Designing a minibinder against an NlpC/P60 domain protein

The target is an NlpC/P60 domain-containing protein from Rhodobacterales.

Target sequence: MTAAAGHWTARWIGRPWVPGTGDCWSLARAVWAAEFGRVVPPVPVDPSSWRAGARAIAAALPDWLPADPPAEGDGVLMAQGRHPCHIGLWVAPAPGQPGRVLHSIERAGAICTPVDRLGLLGYRVVNCLRHRDWVVP

Starting binder: SKMKKLLKELIKAGSDEEKSIAILKELKKEAKKILKGDDDIDEEDIEALEKAFRSMAVNHYDTIPSFDDFYKILNLMRKLDKKRKKRR

Here is the predicted structure of the unmutated complex.
């Protein structure tokens, strides 16, 4: 168990998914701002298209660097096929536990999913990412 | 419907892990019946499922990572929702 009562993720759990492309991104942006003091711009999206969501992620990627190992609050890029289409935030594991991903899913809202359970939702992790502005030289 | 009854019971179970896991097993059976076409589902059913699962995510914050059926039913619900939307 990585998250306990009073953990920074707790107040986000159960927030409804809001329709449109980038809803996973909207949660991540809110969390980055509130919990980490980090401002990430919204993406311009056509809400009628999953392809717009994939393009928004691709357009944002040049500002993001691989994070291995990931740290608390790093982005977790996920896919349901060939293309990355979903993002969440890394939640560092408690001892003996896998890491978790805080993410917002249509119809589920915001949940924390262990990385070894993402496959039950049809997701796989592509990469973990840290914005270049947050990396200390 | 049986789905709605189970979802109400799930909310009423609150933080009771044993009851919640048992109800999830029954919900999985019902979701599979609907996916097969043996039963039907409407927008109100999907919305009730959404509400109940958000309640579960809050009430079982520490333990829900071990609730495999939670994730399996969520994935089934997404398939049912997609299938229903295509019929429009």
């Amino acid at each position: 168990m990585t998250a306990a009562a009073g953990h920074w993720t707790a107040r986000w759990i159960g927030r409804p998914w809001v329709p449109g492309t980038g809803d996973c991104w909207s949660l991540a942006r809110a969390v980055w701002a509130a919990e980490f003091g980090r401002v990430v711009p919204p993406v311009p999206v056509d809400p009628s298209s999953w392809r717009a969501g994939a393009r928004a992620i691709a357009a944002a990627l040049p500002d993001w660097l691989p994070a291995d190992p990931p740290a608390e609050g790093d982005g977790v890029l996920m896919a349901q096929g060939r293309h990355p289409c979903h993002i969440g935030l890394w939640v560092a594991p408690a001892p003996g536990q896998p890491g978790r991903v805080l993410h917002s899913i249509e119809r589920a809202g915001a949940i924390c999913t262990p990385v070894d359970r993402l496959g039950l939702l049809g997701y796989r992790v592509v990469n973990c990412l840290r914005h270049r502005d947050w990396v200390v030289p | 419907s049986k789905m709605k009854k189970l979802l109400k019971e799930l909310i009423k179970a609150g933080s009771d892990e044993e009851k919640s896991i048992a109800i999830l097993k029954e919900l999985k059976k019902e979701a599979k019946k609907i996916l097969k076409g043996d039963d039907d589902i409407d927008e109100e059913d999907i919305e009730a499922l959404e509400k109940a699962f958000r309640s579960m995510a809050v009430n079982h914050y520490d333990t829900i990572p071990s609730f495999d059926d939670f994730y399996k039913i969520l994935n089934l619900m997404r398939k049912l929702d997609k299938k229903r939307k295509k019929r429009r």

All structures and outcomes here are a structural model's predictions, not measurements.

What happens with the swap S66Q, in the binder's fourth helix? It is predicted to impair binding, and the starting design stays. S66 makes no lasting contact with the target, yet with glutamine the model cannot place the binder reliably. The contacts do not explain why.

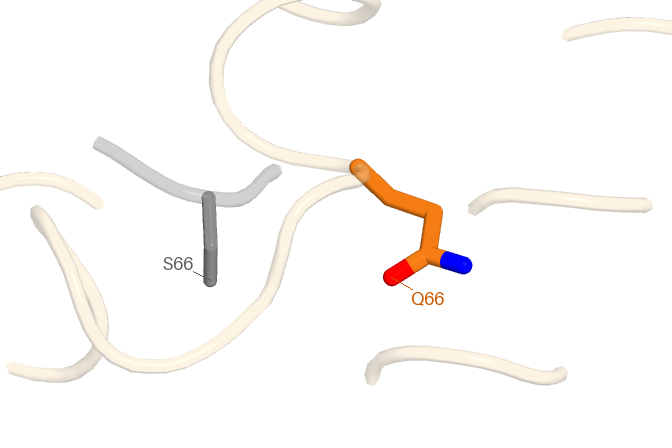
S66Q laid onto the earlier pose, with the old side chain gray and the new one orange; target residues, blue in these close-ups, are too distant to appear. These views use one predicted model apiece and draw its polar contacts as dashes; only those that persist from model to model count as bonds in the text.

What about E50S in helix 3 with N75R in helix 5? Predicted affinity is higher, and both swaps are kept. Serine trades a salt bridge with target R107 for a hydrogen bond to its backbone. The long arginine still lies against target L121 and now reaches G122, while binder R54 gains contact with target A108. Either swap could be responsible.

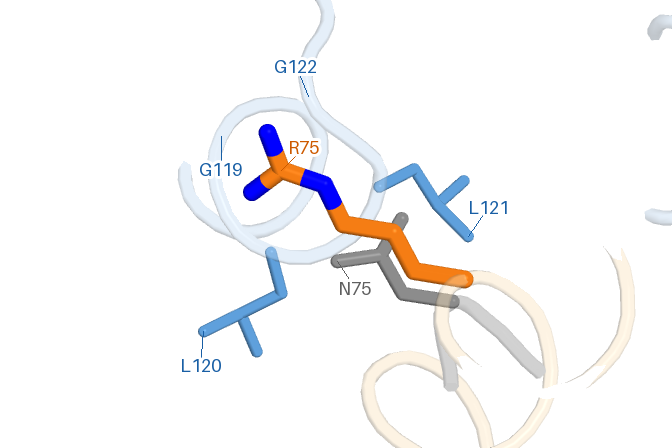
N75R beside target G119, L120, L121 and G122.

Does L74I, which only moves a branch in a helix 5 side chain, matter? The modelled interface improves greatly, making this the best design so far. Both residues touch target A108 and L121, so the contacts offer no explanation. Perhaps isoleucine, branching nearer the backbone, fits this nonpolar patch more snugly.

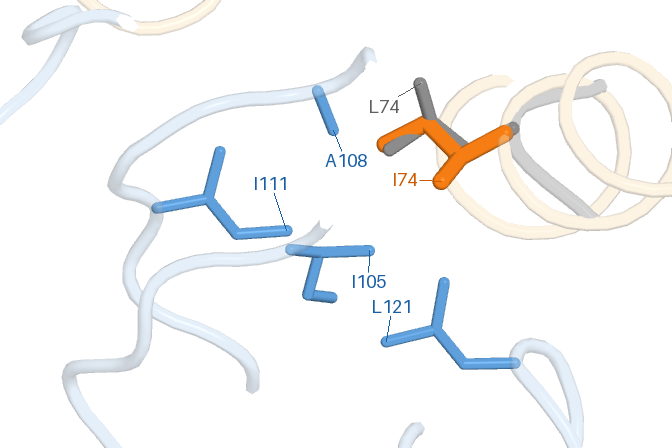
L74I among target I105, A108, I111 and L121.

Suppose two aromatics become leucine, with F53L and Y71L? Predicted binding is essentially unchanged, and neither swap is kept. Position 53 stays clear of the target. L71 retains the tyrosine's contacts with target T113, R117, L120 and L121 but loses its hydrogen bond to the C112 backbone. Elsewhere contacts come and go, and binder E47 gains a salt bridge with target R107.

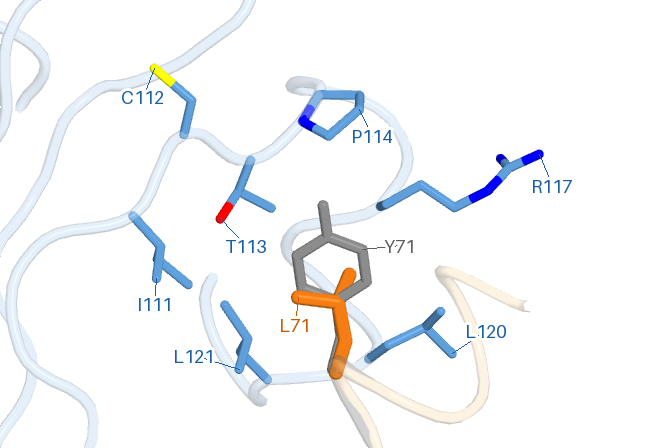
Y71L with target C112, T113, R117, L120 and L121.

How does A57E, in helix 3, fare alongside I74L? Predicted affinity is lower, so both are dropped. Glutamate presses against target I13 and I111, which alanine only grazed, while binder V58 and F70 lose their respective contacts with them. A charge on this oily surface is plausibly costly, but undoing the favorable isoleucine could also account for the decline.

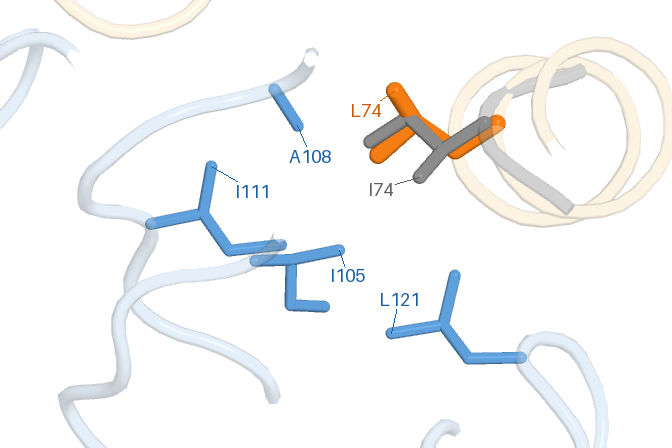
I74L among target I105, A108, I111 and L121.

And Y71L by itself? Predicted binding is sharply reduced, and tyrosine stays. The hydrogen bond to target C112 goes again, and binder R54 and P65 lose touch with target A108 and P114, respectively. Since the same swap was tolerated alongside F53L, that leucine seems to compensate, perhaps by adjusting how the binder's helices sit together.

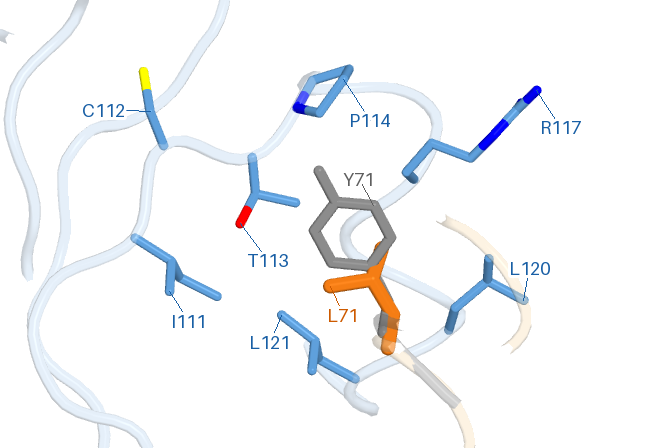
Y71L with target C112, T113, P114, L120 and L121.

What does R54L do in helix 3? The design is far less likely to bind, by the model, and is set aside. Arginine stretches across target G14, P16 and A108, whereas leucine reaches only G14. None of these partners is charged, so arginine's value probably lies in its length.

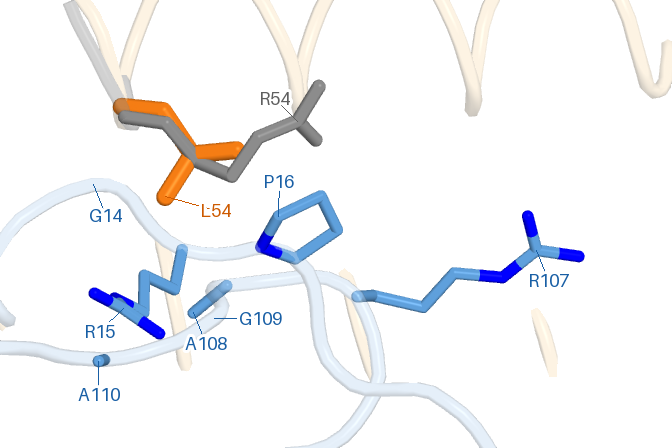
R54L near target G14, P16 and A108.

Where do Y71T and M77K, both in helix 5, lead? The modelled interface deteriorates severely, and the pair is discarded. No dependable placement emerges, so the new contacts are unknown. Threonine is probably too short to cover the tyrosine's patch, and lysine puts a positive charge where methionine lay against target R107.

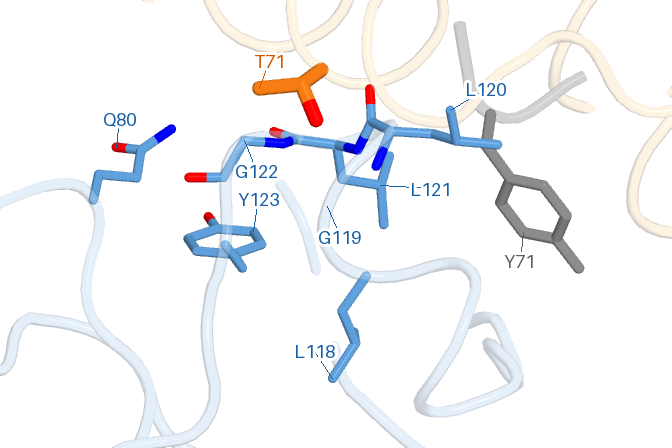
Y71T laid onto the earlier pose, near target L120, L121 and Y123.

What if a round combines E47F, V58Y, R78M and K85R? The set is predicted to impair binding and is not kept. F47 finds no regular partner, and Y58 only brushes target I13, where valine sat firmly. M78 touches target I105 and Y123 but loses arginine's hydrogen bond to the latter. R85 preserves the salt bridge with target E106. The cost cannot be assigned to any one swap.

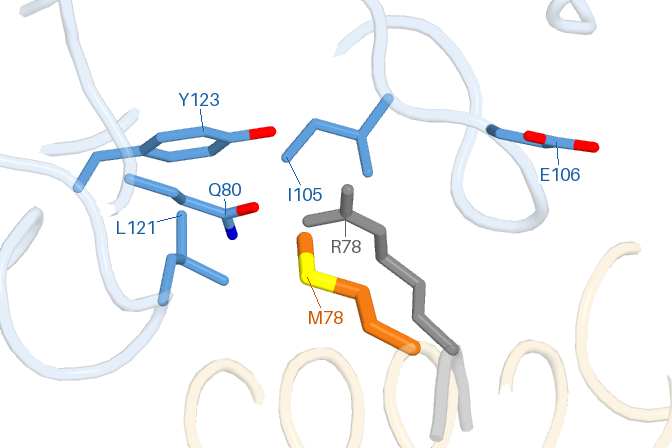
R78M near target I105, E106 and Y123.

How do the two basic residues compare in R75K? Predicted binding is about the same, and arginine stays. Lysine keeps the contact with target L121 but not G122, which suggests that reaching G122 matters little.

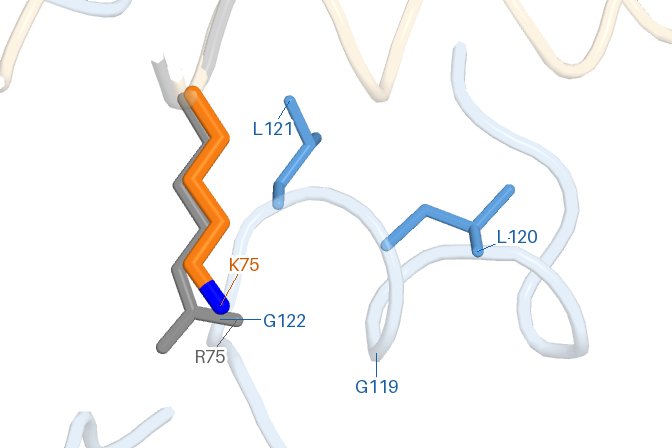
R75K beside target L120, L121 and G122.

What comes of V58R, D68Q, F70L and Y71Q together? Predicted affinity is much lower, and all are dropped. The binder shifts on the target. Q68 lacks aspartate's salt bridge with target R117, L70 loses target I111, and Q71 holds only T113. R58 exchanges contact with target I13 for a hydrogen bond to the G14 backbone, apparently too little to offset so much lost nonpolar contact.

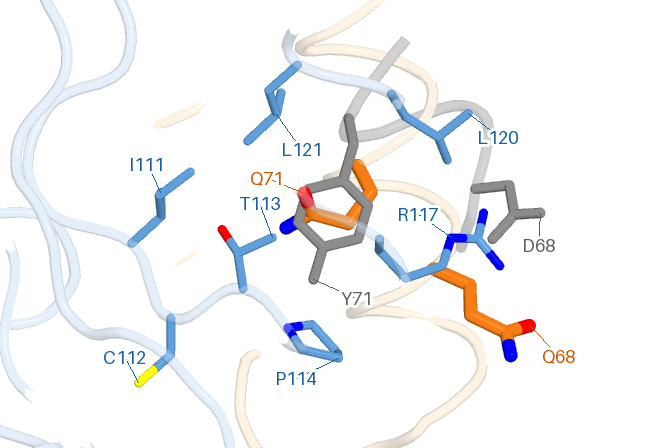
Y71Q and D68Q with target T113, R117, L120 and L121.

How about Y71F with R75M? The modelled interface deteriorates markedly, so the best design so far stands. Phenylalanine covers much the same target surface but has no hydroxyl to bond to the C112 backbone. Methionine, like lysine, touches target L121 without G122. The missing hydroxyl is a reasonable suspect, though position 75 also loses its charge.

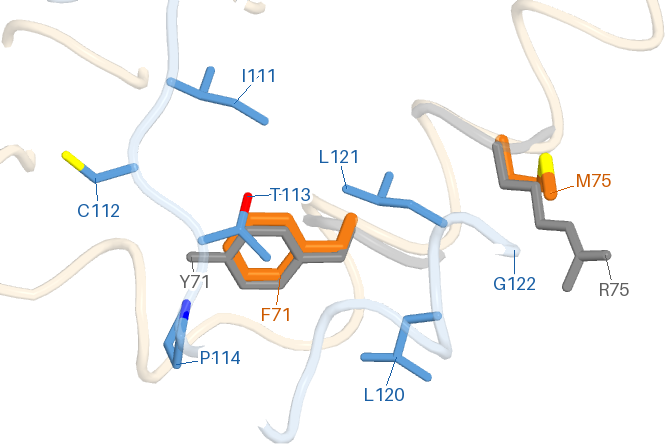
Y71F and R75M with target C112, P114, L121 and G122.

What is the effect of Y61M, D68T, R75K and D81E? Predicted binding is greatly reduced, and none is kept. M61, in helix 4, still meets target A4 and I13 but loses tyrosine's hydrogen bonds to T9 and R100. T68 replaces the salt bridge with target R117 by a hydrogen bond, K75 only skims the target, and E81 behaves like aspartate. Binder Y71 also loses its bond to target C112, so weakened polar anchoring may be the common thread.

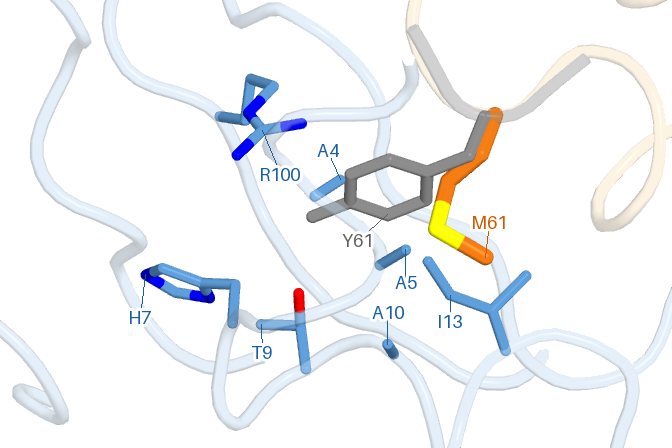
Y61M near target A4, T9, A10, I13 and R100.

What follows from P65K, D68A, Y71S and I74W? By the model, this variant is much less likely to bind, and it is set aside. Its position on the target is too uncertain to read contacts from. Alanine and serine presumably give up the old grip around target R117 and L120, lysine may repel R117, and tryptophan may crowd A108 and L121.

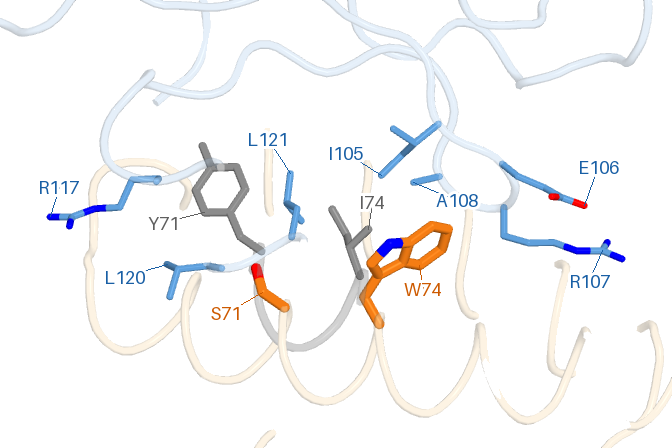
Y71S and I74W near target A108, R117, L120 and L121.

And a round of I46L, F53L, P65M and F67N? The combination is predicted to improve binding and becomes the best design so far. M65, in helix 4, keeps proline's contact with target P114 and backbone hydrogen bond to R117 while extending to R100 and C112. L46 still rests against target R107, L53 stays off the interface, and N67, in a loop, grazes target R117. Binder E47 gains a salt bridge with target R107, while binder Y61 loses its bond to target T9. Methionine's reach is an appealing explanation, but it is never tried alone.

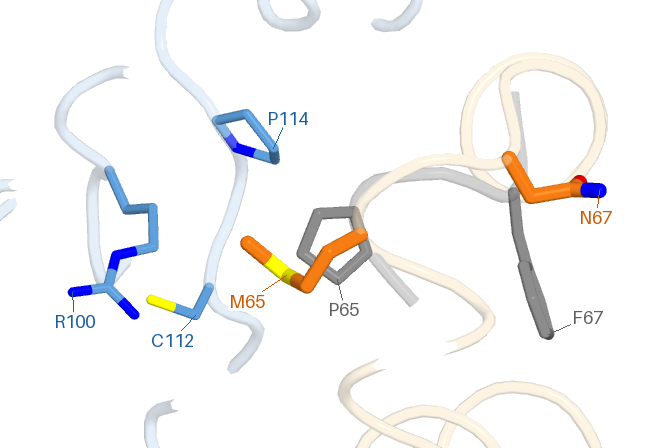
P65M and F67N with target R100, C112 and P114.

What do L46I and Y61L do to this design? Predicted affinity hardly moves, and neither is adopted. Either side chain at 46 lies against target R107. L61 keeps target I13 and trades A3 for A4, but loses C112 and the hydrogen bond to R100. Binder F70 and Y71 gain contact with target I111, which may make up the difference.

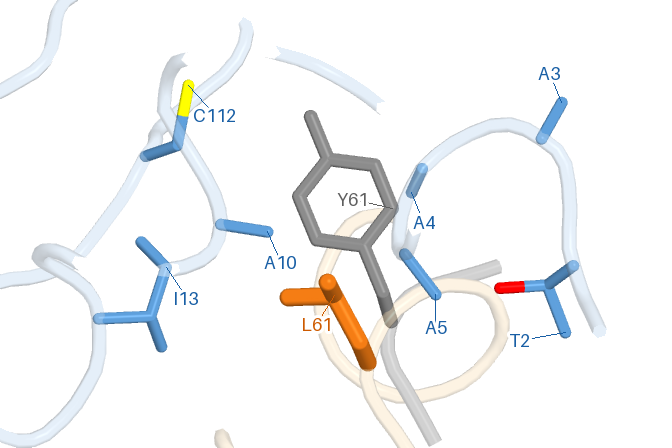
Y61L near target A3, A4, I13 and C112.

The best design overall carries I46L, E50S, F53L, P65M, F67N, L74I and N75R. Its interface is modelled with confidence, and its predicted binding is far better than the starting design's.

Final binder: SKMKKLLKELIKAGSDEEKSIAILKELKKEAKKILKGDDDIDEEDLEALSKALRSMAVNHYDTIMSNDDFYKIIRLMRKLDKKRKKRR

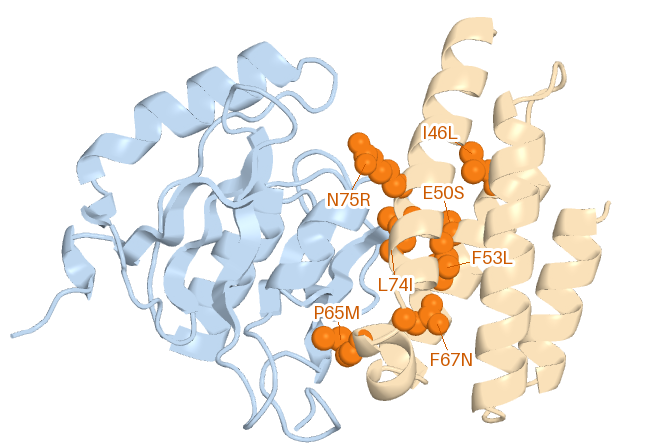
The final complex, with the target pale blue, the binder pale orange and the changed side chains as orange spheres.

So what does this target want? The predictions favor a binder whose helix 5 covers the largely nonpolar surface around target A108, T113, L120 and L121. Isoleucine is preferred to leucine at binder position 74, and arginine or lysine serves at 75. Tyrosine is the safest choice at 71, although its hydrogen bond to target C112 is not evident in the final model, and leucine is tolerated there alongside F53L.

Around that center, the predictions favor a long arginine at binder position 54, spanning target G14, P16 and A108. Less well isolated is the support for valine at 58 and tyrosine or leucine at 61 against target I13, and for methionine at 65 against target P114. Complementary charges line the rim, with binder E43 and E47 meeting target R107, binder D68 meeting target R117, and binder K85 meeting target E106.

The model argues against leucine at 54 and glutamine at 66. On the weaker evidence of combined swaps, it also disfavors small or polar replacements for Y71, removing the charge at 68, and placing a charge at 57 or 77.